User: The target is the Photosystem II 11 kDa protein.

Target sequence: MVRAEDVKKEDDEGDKGVLGAITSLLDPNEKTSLGKVLPKAYLKSAREVVKTLRESLKEETKDISKFRRNADAAKESIREYLNGWRGQKRVVGEESYIALEKAIRSLASFYSKAGPSAELPQDVKSSILEDLNNAEAFL

Starting binder: NKKRYKRIKKRLKRLIRRAERLSKRAKKKNNPKPAFMILMIIVYLEMLRMDDDPDIDKMEKIVERFEEFFEEYEEEIEEEEED

All structures and binding effects here are computed, not measured.

For the first trial, does A26M with N30K reduce binding to the target?

Advisor: Yes, it reduces predicted binding. Binder A26, in helix 1, and N30, in the following loop, only graze target R68, with N30 also near I64. The variant cannot be placed confidently. Lysine might repel R68, or methionine might crowd it, but the substitutions are not separated.

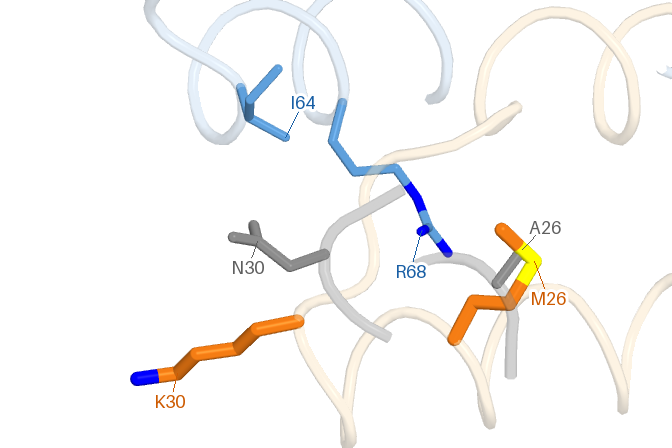
A26M and N30K near target I64 and R68, with old side chains gray, new ones orange and target residues blue. Throughout, dashed lines are the polar contacts of just the one model drawn; a bond that most other predictions lack is treated as absent in the text.

User: N30G with M37R would impair recognition of the target. True?

Advisor: Not true; predicted recognition stays about steady. In helix 2, binder M37 rests against target Y111 and P116. Arginine keeps Y111 and hydrogen-bonds to the backbone of P116 and S117, while G30 just brushes target I64. A more flexible loop may offset the new bonds. The starting design stays.

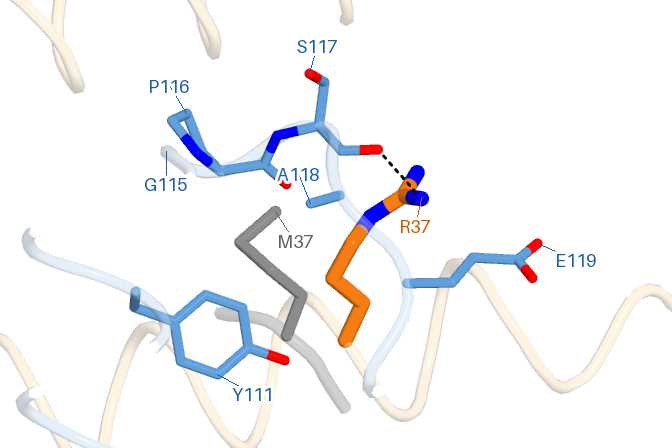
M37R beside target Y111, P116, S117 and E119.

User: Would E20M with I41R hurt how this binder sticks?

Advisor: Yes, it's predicted to hurt. Binder E20 forms salt bridges with target K75 and R79, which methionine cannot make, and binder I41 lightly touches target Y111. No reliable complex emerges, and either substitution could be responsible.

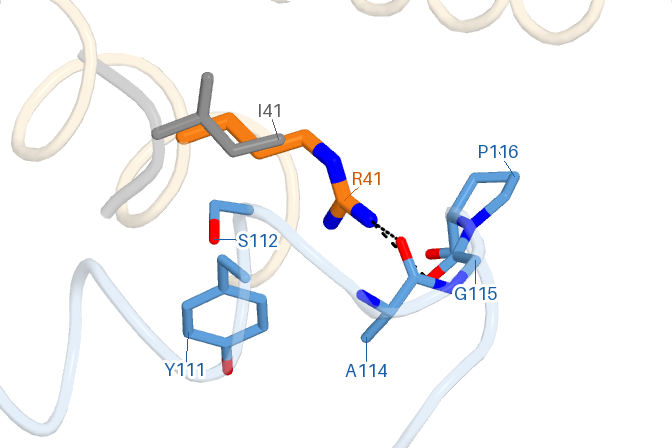
I41R near target Y111, S112 and P116.

User: Determine whether E20W retains, exceeds, or falls short of the binding of the best design so far.

Advisor: It is predicted to fall short, again without a dependable bound structure. A bulky, neutral ring plausibly suits target K75 and R79 less than glutamate does.

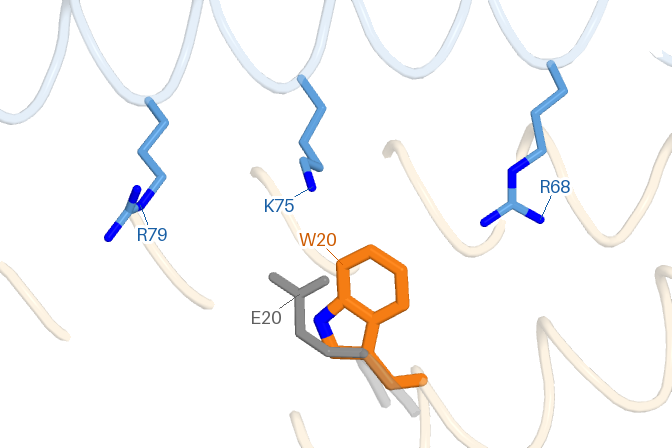
E20W with target R68, K75 and R79.

User: Are M37R, M40I and F69Y together likely to make the binder stickier?

Advisor: Yes, it is predicted to be far stickier, and all three carry forward. Binder R37 keeps target Y111, hydrogen-bonds to the backbone of P116 and A118, and pairs with E119. Binder I40 holds target L107 and Y111 but drops methionine's contact with K75. In helix 3, Y69 adds target Y111 and G115 to phenylalanine's contact with P116.

Arginine seems suited to this loop's backbone carbonyls and acidic side chain. Still, it brings no gain alongside N30G, so the credit belongs to the combination.

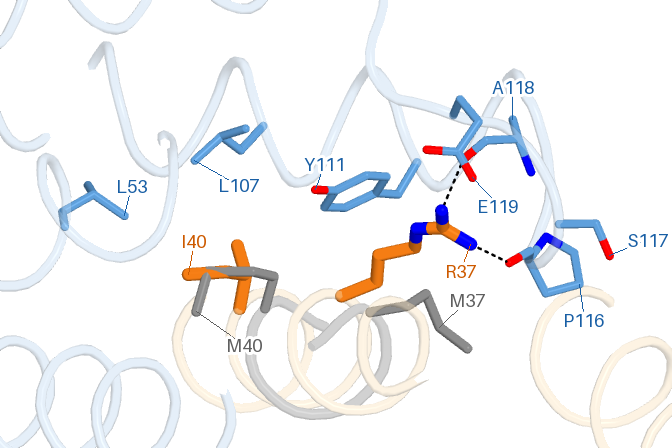
M37R and M40I among target L107, Y111, P116, A118 and E119.

User: Does combining K27F, R37Q and I56V reduce binding?

Advisor: Yes, predicted binding drops sharply. Binder F27 keeps the backbone hydrogen bond to target R68 but loses lysine's salt bridge to D72. Binder Q37 retains target Y111 and A118 but loses the bonds to P116 and E119. Position 56 makes no lasting contact either way. The lost charge pairs are a likely cause, though none is isolated.

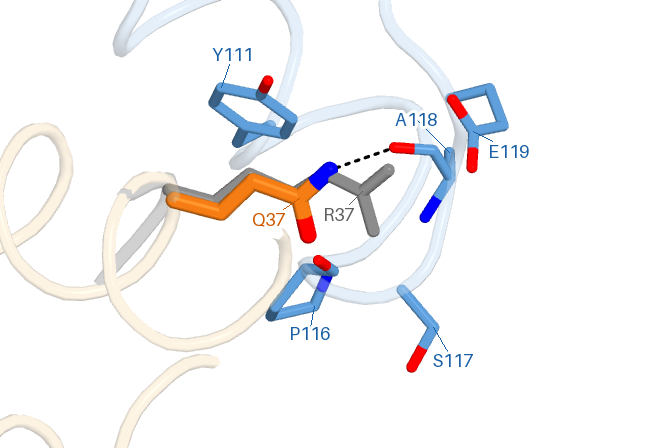
R37Q beside target Y111, P116, A118 and E119.

User: K33Y would impair recognition. True?

Advisor: True, modelled recognition is greatly impaired. Binder K33 lies against target E59, T61 and F67 and pairs with E119, whereas tyrosine contacts E60 instead. Binder R37 also loses its salt bridge to target E119. This acidic patch appears to prefer a flexible, positive side chain.

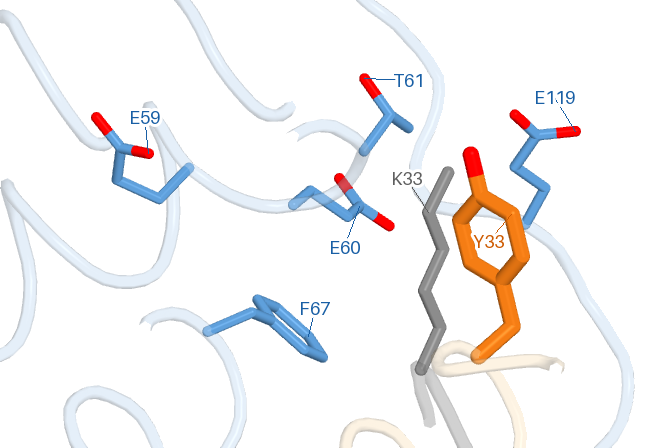
K33Y among target E59, E60, T61, F67 and E119.

User: Would I41L hurt how the binder sticks?

Advisor: No, it's predicted to help, and it carries forward. Binder I41 contacts only target Y111, while leucine also reaches S112 and P116. Binder R37 gains a salt bridge to target E59, although binder E20 loses its bridge to target R79. Branching farther from the backbone may let leucine fit this surface better.

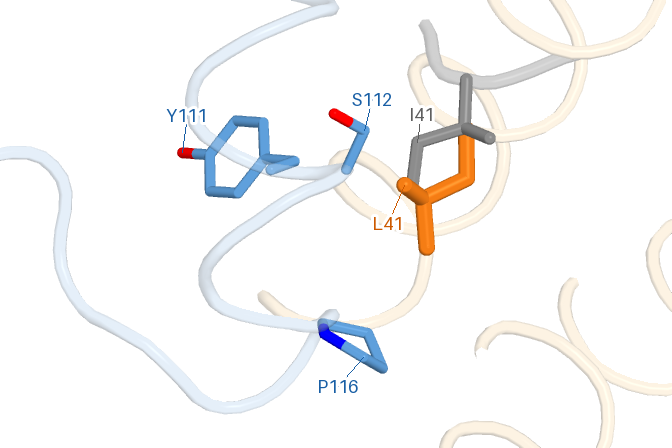
I41L against target Y111, S112 and P116.

User: Does a variant with P34E, R37Y and I38F retain, exceed, or fall short of the binding of the best design so far?

Advisor: It falls far short in the prediction. Binder P34 grazes target P116, I38 rests on that proline, and R37 pairs with target E59 and E119. The variant has no trustworthy placement. Removing a positive charge and adding a negative one near an acidic patch could hurt, as could crowding by the rings.

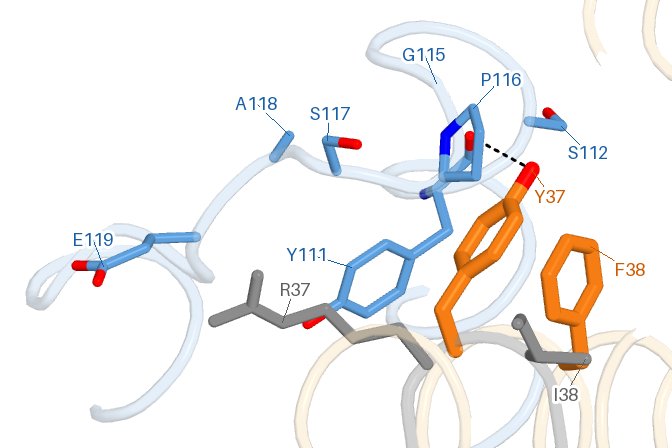
R37Y and I38F near target Y111, P116 and E119.

User: Is K24S with V43I likely to make the binder stickier?

Advisor: Yes, it is expected to be stickier, and both carry forward. Binder V43 contacts target I78, and the larger isoleucine also reaches K75 and R79, whose long side chains offer nonpolar surface. Position 24 makes no persistent contact before or after. Fuller packing is the visible explanation, but K24S may contribute.

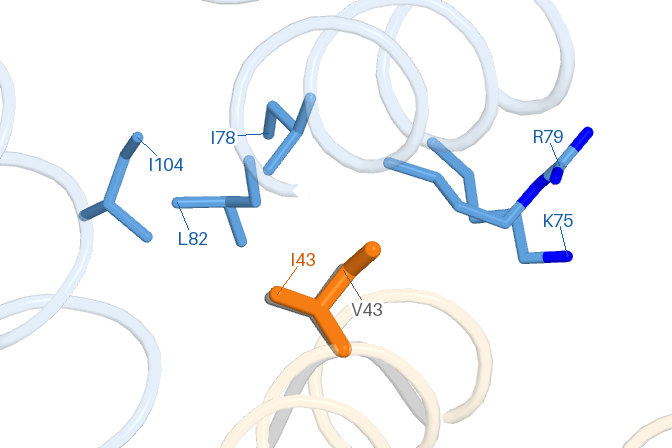
V43I among target K75, I78 and R79.

User: Does I38L reduce binding?

Advisor: Yes, it greatly reduces predicted binding. Binder I38 sits against target P116, and leucine fails to hold that contact. Binder L41 also loses target S112, and binder I43 loses target K75 and R79. The same exchange helps at position 41, suggesting that local shape matters beyond hydrophobicity.

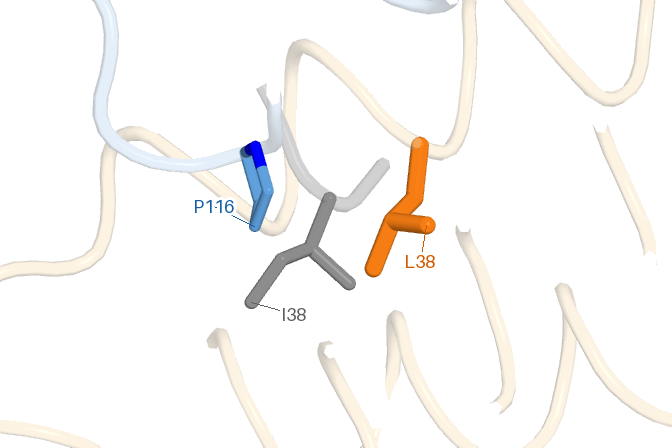
I38L beside target P116.

User: L39Y would impair recognition. True?

Advisor: True, predicted recognition is impaired. Binder L39 contacts target A71 and K75. Tyrosine leaves A71 and hydrogen-bonds to R79 and the K75 backbone. Contacts shift elsewhere, with binder F36 trading target F67 for L53. The new bonds apparently do not make up for the altered packing.

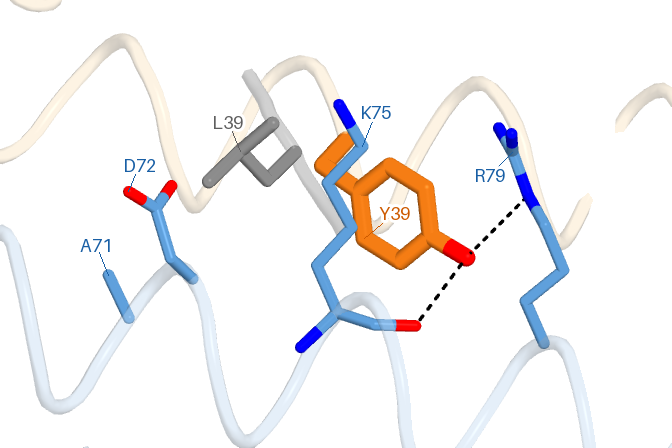
L39Y with target A71, D72, K75 and R79.

User: Would A35G hurt how the binder sticks?

Advisor: Yes, it's expected to hurt. Neither residue contacts the target consistently, and binder E20 even gains a salt bridge to target K75, so the contacts don't explain it. Glycine may destabilize helix 2.

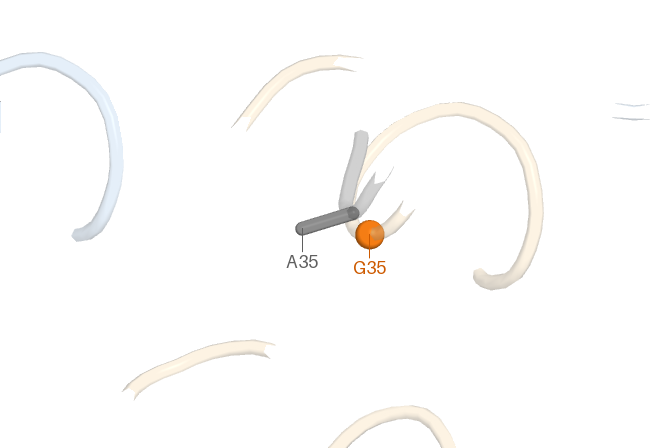
A35G, with no target residue close enough to draw.

User: Determine whether Y44E retains, exceeds, or falls short of the binding of the best design so far.

Advisor: Its computed binding falls short. Binder Y44 covers target A108, S109 and S112, while glutamate keeps only A108. A broad ring probably suits these small, uncharged residues better than a carboxylate.

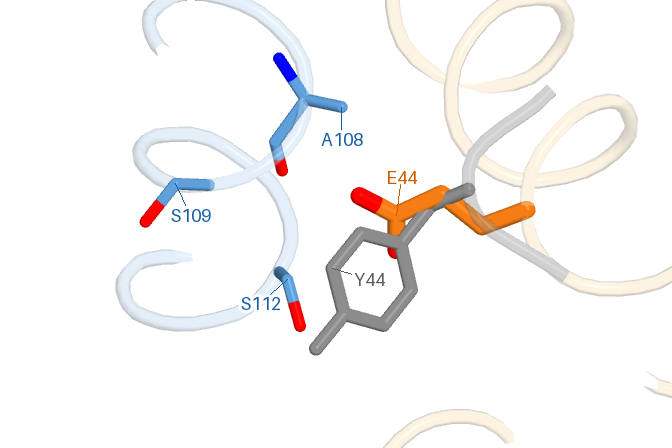
Y44E against target A108, S109 and S112.

User: Is F66E likely to make the binder stickier?

Advisor: No, it is predicted to be far less sticky. Binder F66, in helix 3, touches target S112. Glutamate keeps that contact and adds a hydrogen bond, but distant binder residues P32 and K33 lose target T61. Phenylalanine may help hold the binder's helices in position.

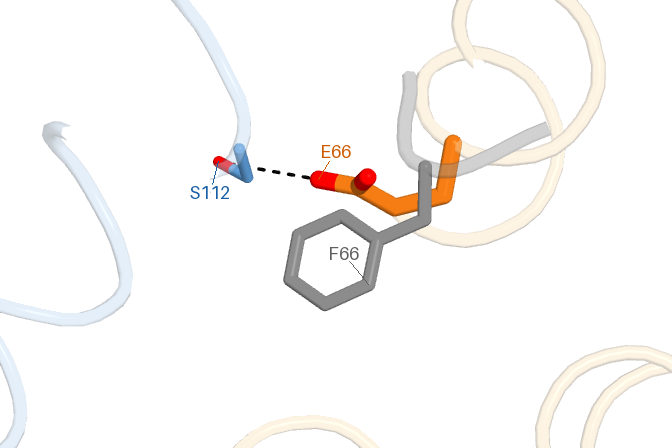
F66E near target S112, with the old binder laid onto the new pose.

User: Does combining I42Y, M50Y and Y69D reduce binding?

Advisor: Yes, predicted binding falls steeply. Binder Y69 hydrogen-bonds to the backbone of target S112 and K113 and lies along A114, G115 and P116, whereas aspartate only skims S112. Binder position 50 trades target L82 and N83 for R86, and position 42 loses a faint contact with target K75. Losing Y69 plausibly matters, but the effects are not separated.

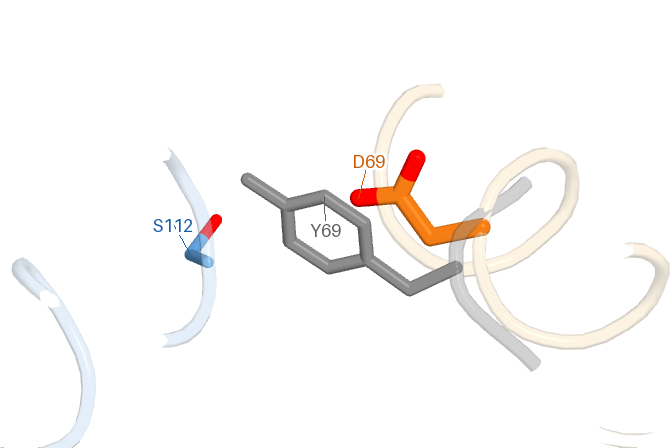
Y69D near target S112, with the old binder laid onto the new pose.

User: Which design is best overall?

Advisor: The one carrying K24S, M37R, M40I, I41L, V43I and F69Y. It is predicted to bind far better than the start, with a confidently modelled interface.

Final sequence: NKKRYKRIKKRLKRLIRRAERLSSRAKKKNNPKPAFRILILIIYLEMLRMDDDPDIDKMEKIVERFEEYFEEYEEEIEEEEED

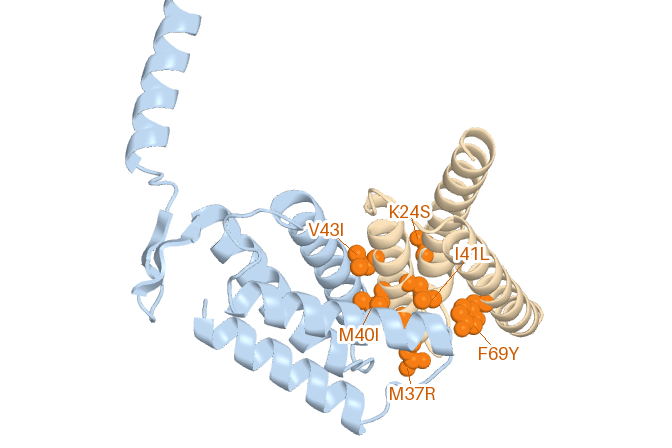
The final complex, with the target pale blue, the binder pale orange and side chains that differ from the start as orange spheres.

User: What does this target want from a binder?

Advisor: The predictions favor a closely fitted hydrophobic face on helix 2. Binder P32, F36 and L39 cover the area around target F67 and A71, while binder I43, M47 and M50 follow the target helix from K75 to N83. Binder I38, I40 and L41 fit around target Y111 and P116.

They also favor positive side chains near the target's acids: binder K27 by target D72, and binder K33 and R37 by target E59 and E119. Aromatic residues suit binder positions 44, 66 and 69, around target S112 and the nearby loop.

They argue against acids in place of those aromatics, tyrosine at 33 or 39, leucine at 38, glycine at 35 and tryptophan at 20. Extra hydrogen bonds appear to be a poor trade when they disturb the packing.